The target is a putative chitinase from Pseudoduganella.

Target sequence: MNLTTDQLQQIAPSVGARAGEYAKALNAAMSRFGIDGPKRAAHFLAQVAHESGEFSRVRENLNYSAAGLRSTWPARFPSMEAAAPFARNPEKIANYVYANRMGNGNERSGDGWRYRGAGWIQLTGRDNHQEVARELAVIGDIGDWLSTVTGAALSAAWFWWKSGCNPLADAGNVDAISDLINIGHVTAKQGDSVGYDKRLSLTRHCLKVLS

Starting binder sequence: VFDLDDLDREEFDRVMRRFRERGPREFRGRFFRGFRDPEELLEFLLEDFGGDDPDFRREAQRLLDEYRRRRRRRQ

A model of the two together, with the target as the first chain:
Amino acid sequence: MNLTTDQLQQIAPSVGARAGEYAKALNAAMSRFGIDGPKRAAHFLAQVAHESGEFSRVRENLNYSAAGLRSTWPARFPSMEAAAPFARNPEKIANYVYANRMGNGNERSGDGWRYRGAGWIQLTGRDNHQEVARELAVIGDIGDWLSTVTGAALSAAWFWWKSGCNPLADAGNVDAISDLINIGHVTAKQGDSVGYDKRLSLTRHCLKVLS
Amino acid sequence: VFDLDDLDREEFDRVMRRFRERGPREFRGRFFRGFRDPEELLEFLLEDFGGDDPDFRREAQRLLDEYRRRRRRRQ
């Protein structure tokens, strides 16, 4: 697959002047994980663009107001008083809400902040960061690497491949792909993924652009 | 990708659909890529999201109990 700068700008206009850099990284990642030809690439690019806001989001933003904390984690922050000590403190929030989950240590470990969502597909948690670091032979800080254009592209393609999406793309099965990317399993009911109509529309757009 | 062999698939999908419709905006699009298995996910729904929706809490708790029960029988 040879995604051009112009094609990426049509798929994700927000990337702007960096489209050449992004296309290079995406081509390398797609080549490595068997995302071959325009059909597989269109499905892959549509899902990743949807998940990342046109490749713009690479690290979780945890800078919540007290009200935002209450709306996001209503059981964890049952009152404004409970939320107030955490408000506008992303590191403190991350270490609290992600403690003892996804392989993270307790709140004092700092793991929640260290292993917060990273990359275009927002891999979250110590277990997931360690798995991708092992499988892609990453040296150094894994969250920092996932936040680079190269790391974001490779980890997205790795997750796509690991999820079994290539043969689903061959079959044109946007619903099954959307389910796997969004909710982690295929459901019987069509359209169960969040934003399915947008994922479908973007997939059709990518197919046209890459044709 | 979750192994769903230890729960009622239709009930799990219904619980997850309700969460996706009513749950936190920030988790709707990428929520499942963090959790190890359905047990950890259901624990999250009960501990962090449940709020004052007792029907949702009961349904999620029943599903968690079923998952744990079926897993124990397999061991």

Every structure and binding outcome here is a computer prediction, and none comes from an assay.

## Step 1: Val1 and Arg36

Problem: How do lysine in place of the binder's Val1 and asparagine in place of its Arg36 change predicted affinity?

Solution: They probably leave it unchanged, so the starting design remains the baseline. These loop positions give up packing on the target's Ser163, Leu180 and Met102, plus a salt bridge to its Asp127. Those contacts seem dispensable here.

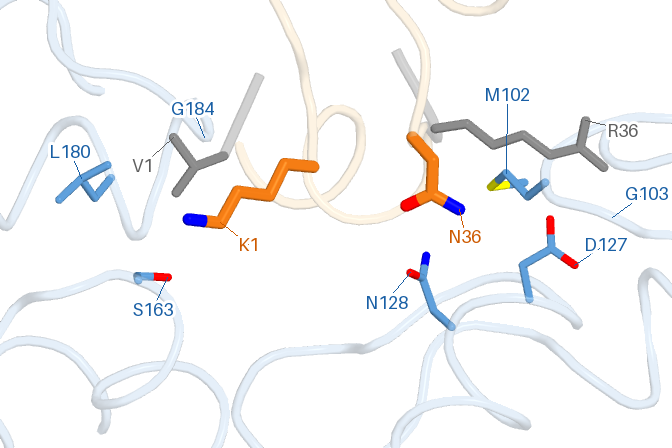
Changes at binder positions 1 and 36 (old side chains gray, new orange), with target residues including Met102, Asp127 and Leu180 in blue. Dashes in these pictures mark polar contacts in a single prediction; the text follows the consensus of the predictions, so the two can differ.

## Step 2: Phe2

Problem: With leucine in place of Phe2, is the binder predicted to bind more tightly than the baseline?

Solution: No, about as tightly. This loop residue loses a backbone hydrogen bond to the target's Gly184 and now only grazes Gly184 and His185. Gains and losses elsewhere may offset each other.

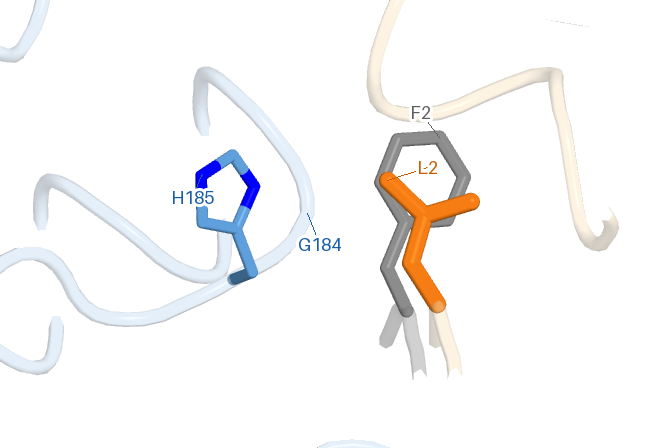
Leucine in place of Phe2, with target Gly184 and His185.

## Step 3: Phe35 and Glu47

Problem: Do tyrosine in place of the binder's Phe35 and leucine in place of its Glu47 weaken the modelled interaction?

Solution: No, it is essentially unaffected. Loop residue 35 now packs on the target's Arg101 and Met102, while leucine in helix 3 forfeits a salt bridge to Arg101. The binder's Asp48, which also pairs with Arg101, may cover the loss.

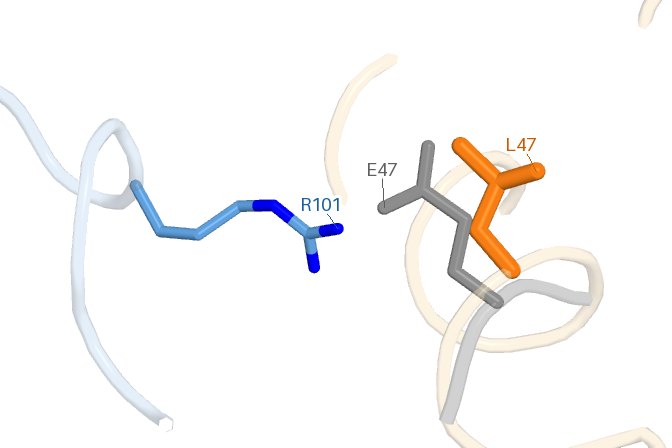
Leucine in place of Glu47, with target Arg101.

## Step 4: Phe2 and Phe32

Problem: How do serine in place of the binder's Phe2 and methionine in place of its Phe32 change predicted affinity?

Solution: They probably make little difference. Serine loses the backbone bond to the target's Gly184. In helix 2, methionine packs on the target's Ile183 as phenylalanine does, suggesting that another greasy side chain can serve.

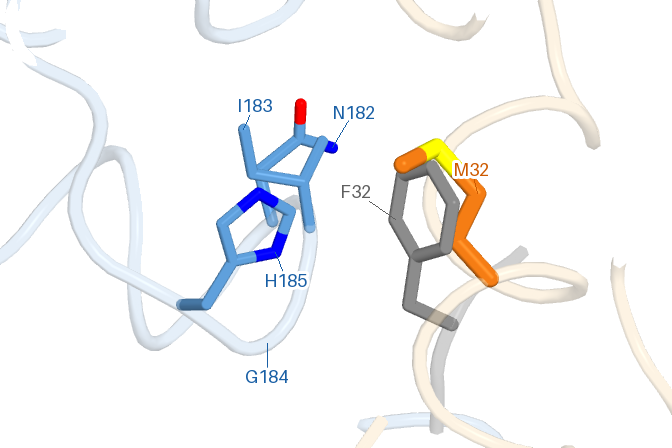
Methionine in place of Phe32, with target Ile183 and its neighbors.

## Step 5: Val1 and Arg9

Problem: With methionine in place of Val1 and glutamate in place of Arg9, is the binder predicted to bind more tightly?

Solution: No, about as tightly. Methionine keeps nonpolar contact with the target's Leu180 and trades Ser163 for Gly184. Arg9, in helix 1, only brushes the target's Val186, so glutamate's lack of contact probably costs little.

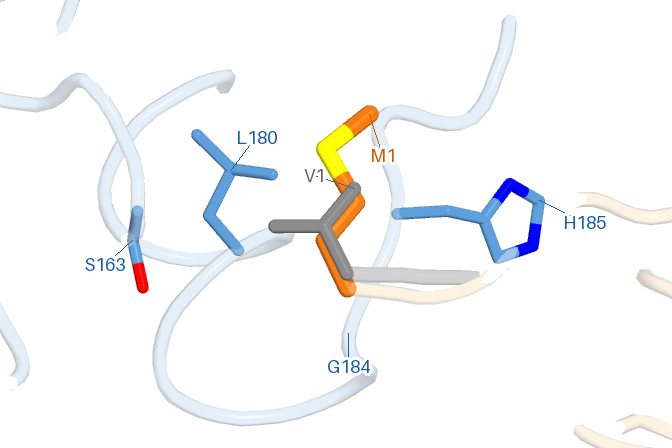
Methionine in place of Val1, with target Ser163, Leu180 and Gly184.

## Step 6: Asp13 and Phe35

Problem: Do glutamine in place of the binder's Asp13 and leucine in place of its Phe35 weaken the modelled interaction?

Solution: No, it holds about steady, although the binder shifts position. Helix 1 loses Asp13's hydrogen bond to the target's His185 and its packing on Thr187. Leucine settles against the target's Met102, perhaps compensating.

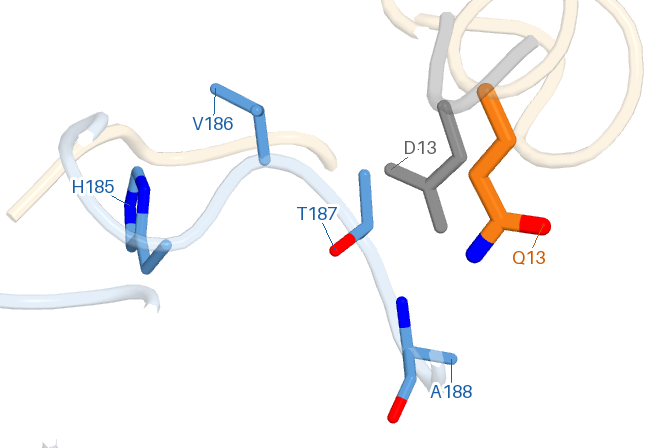
Glutamine in place of Asp13, with target His185 through Ala188.

## Step 7: Phe2 and Glu26

Problem: How do tyrosine in place of the binder's Phe2 and arginine in place of its Glu26 change predicted affinity?

Solution: They probably leave it where it is. Tyrosine preserves the backbone bond to the target's Gly184. Arginine, in a loop, packs on the target's Tyr64, which glutamate only skims, without evident benefit. The starting design is still the baseline.

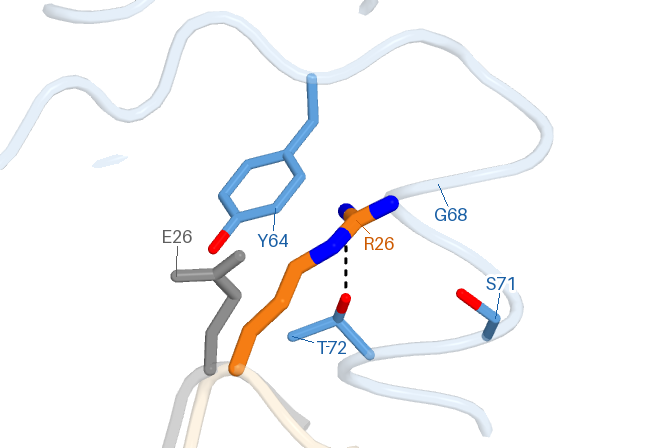
Arginine in place of Glu26, with target Tyr64, Ser71 and Thr72.

## Step 8: Phe31 and Asp48

Problem: With isoleucine in place of Phe31 and alanine in place of Asp48, is the binder predicted to bind more tightly?

Solution: Yes, more tightly, and this becomes the baseline. Position 31, in helix 2, has no steady target contact either way. In helix 3, alanine surrenders salt bridges to the target's Arg76 and Arg101 and packing on Trp73, while the binder's Glu47 takes over the backbone bond to target Ala75. The binder may seat better, but neither change can be credited alone.

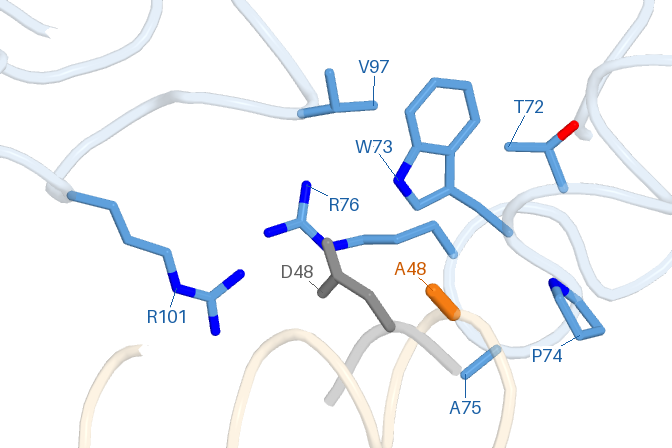
Alanine in place of Asp48, with target Trp73, Ala75, Arg76 and Arg101.

## Step 9: Phe2

Problem: On this baseline, does leucine in place of the binder's Phe2 weaken the modelled interaction?

Solution: No, it tightens, and leucine stays. Phe2 now has no steady contact to lose, and leucine just brushes the target's Gly184 and His185. The benefit may lie with the binder's Arg36, which trades its salt bridge from target Asp127 to Glu131 and hydrogen bonds to Asn128 and the Asp127 backbone. The same change is neutral in step 2, so context matters.

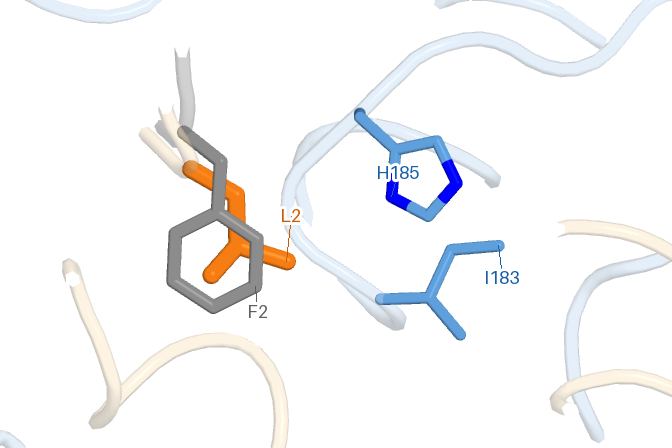
Leucine in place of Phe2, with target Ile183 and His185.

## Step 10: Phe32 and Glu47

Problem: How do tyrosine in place of the binder's Phe32 and glutamine in place of its Glu47 change predicted affinity?

Solution: They probably lower it sharply, and no reliable bound structure emerges. Tyrosine adds a polar hydroxyl to a ring that packs on the target's Ile183. Glutamine removes the charge that pairs with the target's Arg76 and Arg101. Either could be responsible.

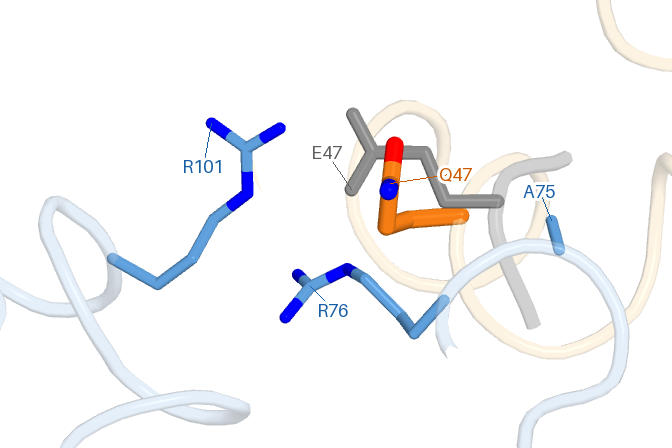
Glutamine in place of Glu47, with target Ala75, Arg76 and Arg101.

## Step 11: Glu47

Problem: With lysine in place of Glu47, is the binder predicted to bind more tightly?

Solution: No, far less tightly, again without a dependable bound structure. Lysine puts a positive charge where glutamate pairs with the target's Arg76 and Arg101, so repulsion is likely. With the binder's Asp48 gone, Glu47 appears to matter more than in step 3.

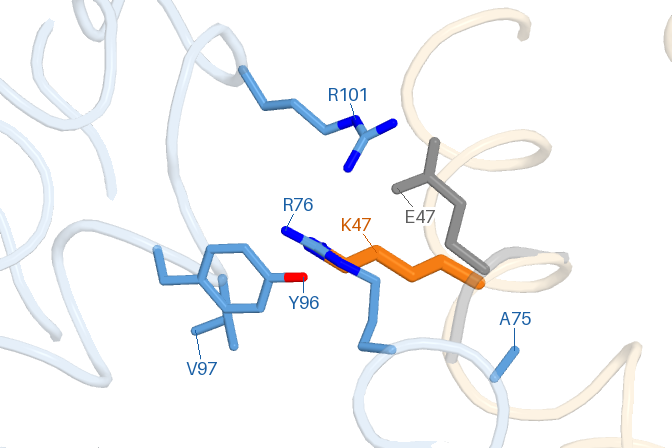
Lysine in place of Glu47, overlaid on the baseline's pose, with target Arg76 and Arg101.

## Step 12: Arg30 and Glu47

Problem: Do asparagine in place of the binder's Arg30 and tyrosine in place of its Glu47 weaken the modelled interaction?

Solution: Yes, they weaken it. Asparagine, in helix 2, keeps the packing on the target's Gln122. Tyrosine lies against the target's Arg76, Val97 and Arg101 and hydrogen bonds to the Tyr96 backbone, which seemingly cannot replace the lost salt bridges.

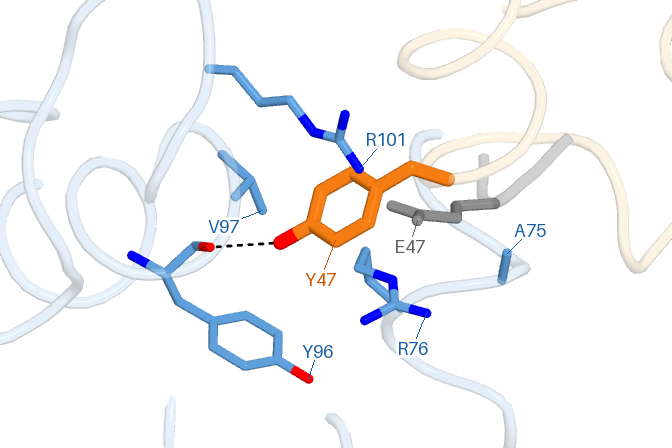
Tyrosine in place of Glu47, with target Arg76, Tyr96, Val97 and Arg101.

## Step 13: Ala48

Problem: How does serine in place of the binder's Ala48 change predicted affinity?

Solution: It probably leaves it unchanged, so alanine stays. Serine turns light contact into a backbone bond with the target's Ala75 and a hydrogen bond to Arg76. These may merely repay the cost of shedding water.

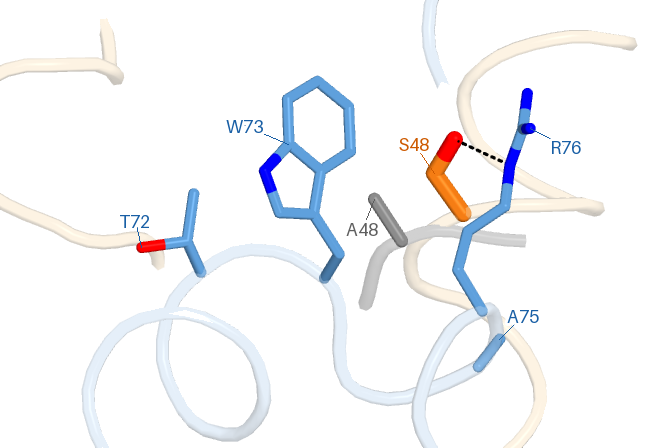
Serine in place of Ala48, with target Trp73, Ala75 and Arg76.

## Step 14: Arg9

Problem: With tryptophan in place of Arg9, is the binder predicted to bind more tightly?

Solution: No, less tightly. In this baseline Arg9 hydrogen bonds to the backbone of the target's Val186, whereas tryptophan finds no steady contact. That bond, absent when glutamate is tolerated in step 5, may explain the drop.

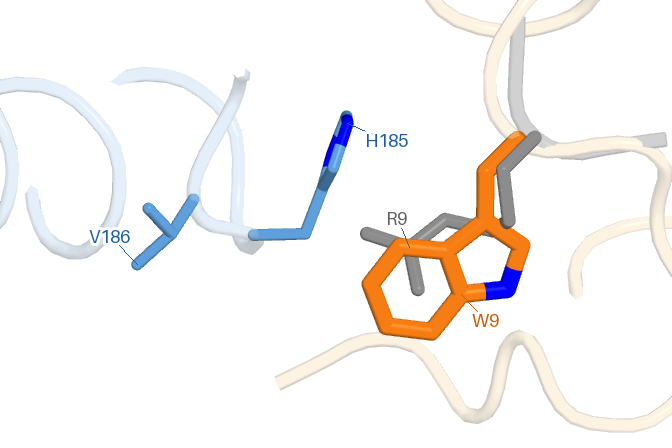
Tryptophan in place of Arg9, with target His185 and Val186.

## Step 15: Phe27

Problem: Does leucine in place of the binder's Phe27 weaken the modelled interaction?

Solution: No, it tightens, giving a new baseline. Both side chains pack from a loop onto the target's Thr72 and Trp73. The smaller leucine may fit more comfortably, and the binder's Glu47 regains a backbone bond to target Ala75.

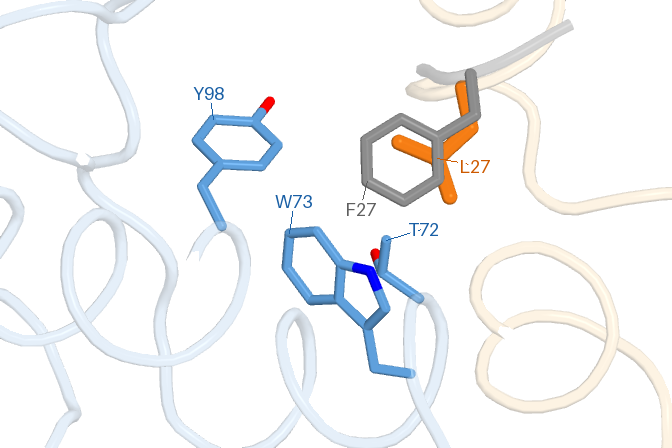
Leucine in place of Phe27, with target Thr72, Trp73 and Tyr98.

## Step 16: Glu47 and Asp52

Problem: How do aspartate in place of the binder's Glu47 and alanine in place of its Asp52 change predicted affinity?

Solution: They probably lower it. Aspartate keeps the salt bridges to the target's Arg76 and Arg101 but loses the backbone bond to Ala75, hinting that length matters alongside charge. Position 52, in helix 3, only skims the target's Pro74 either way.

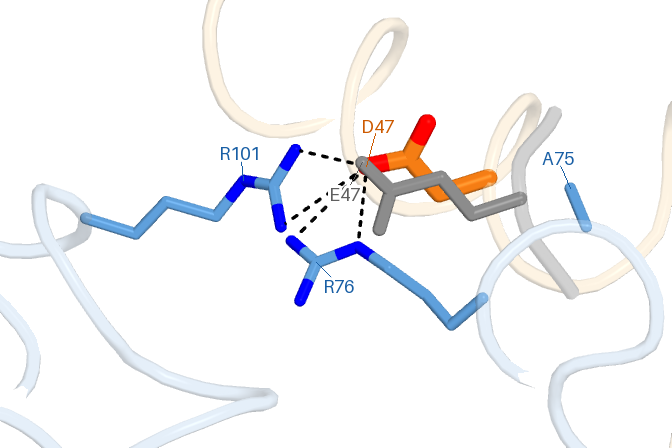
Aspartate in place of Glu47, with target Ala75, Arg76 and Arg101.

## Step 17: Arg30 and Asp52

Problem: With alanine in place of both Arg30 and Asp52, is the binder predicted to bind more tightly?

Solution: Yes, more tightly, and both changes stay. Ala30 still packs on the target's Gln122 but gives up a salt bridge to Glu60 and a hydrogen bond to Tyr98, while Ala52 has no steady contact. Helix 2 may nestle closer, since the binder's Arg28, Ile31 and Arg33 gain contacts with target Asn182, Met102 and Ile181, respectively. Neither change is tested alone.

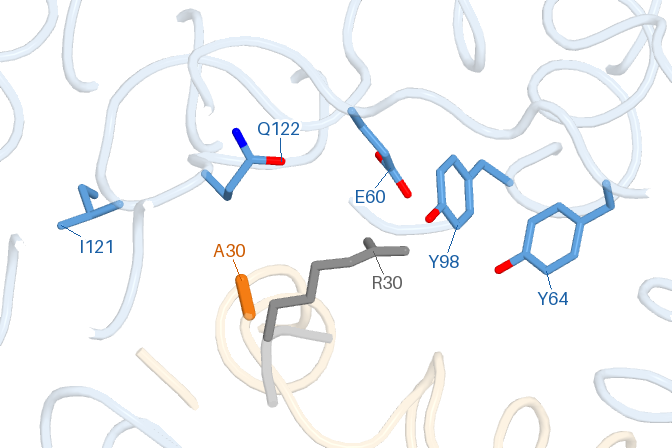
Alanine in place of Arg30, with target Glu60, Tyr98 and Gln122.

## What this target wants

The best design overall carries Leu2, Leu27, Ala30, Ile31, Ala48 and Ala52, and is predicted to bind far better than the start.

Final binder sequence: VLDLDDLDREEFDRVMRRFRERGPRELRGAIFRGFRDPEELLEFLLEAFGGADPDFRREAQRLLDEYRRRRRRRQ

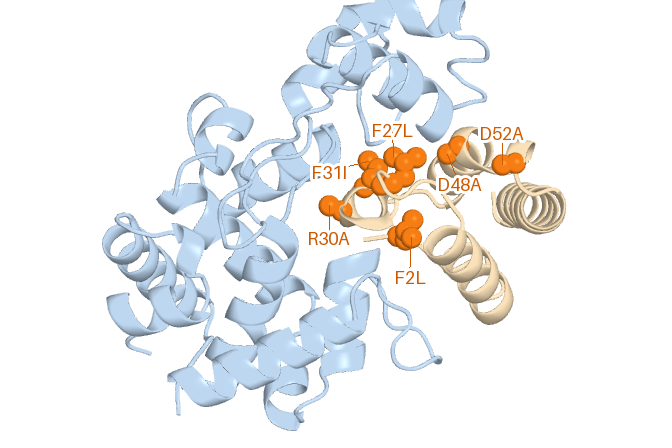
The final complex, with the target pale blue, the binder pale orange and changed side chains as orange spheres.

The predictions favor glutamate at binder position 47, facing the target's Arg76 and Arg101, with a small residue at 48. They favor nonpolar side chains for packing: binder Leu27 on target Thr72 and Trp73, Ile31 and Phe35 on Met102, Phe32 on Ile183, and Phe44 on Trp73 and Tyr98. Leucine at 2 and the paired alanines at 30 and 52 also suit the modelled complex.

Binder arginines meet the target's acids: Arg17 and Arg20 at Asp192, Arg33 at Glu51, and Arg36 at Glu131. The first three are never varied, so their importance is inferred from contacts alone.

The predictions argue against tryptophan at binder position 9 and, once Asp48 is gone, against replacing Glu47, especially with a positive charge. Extra contacts alone do not reliably improve predicted binding.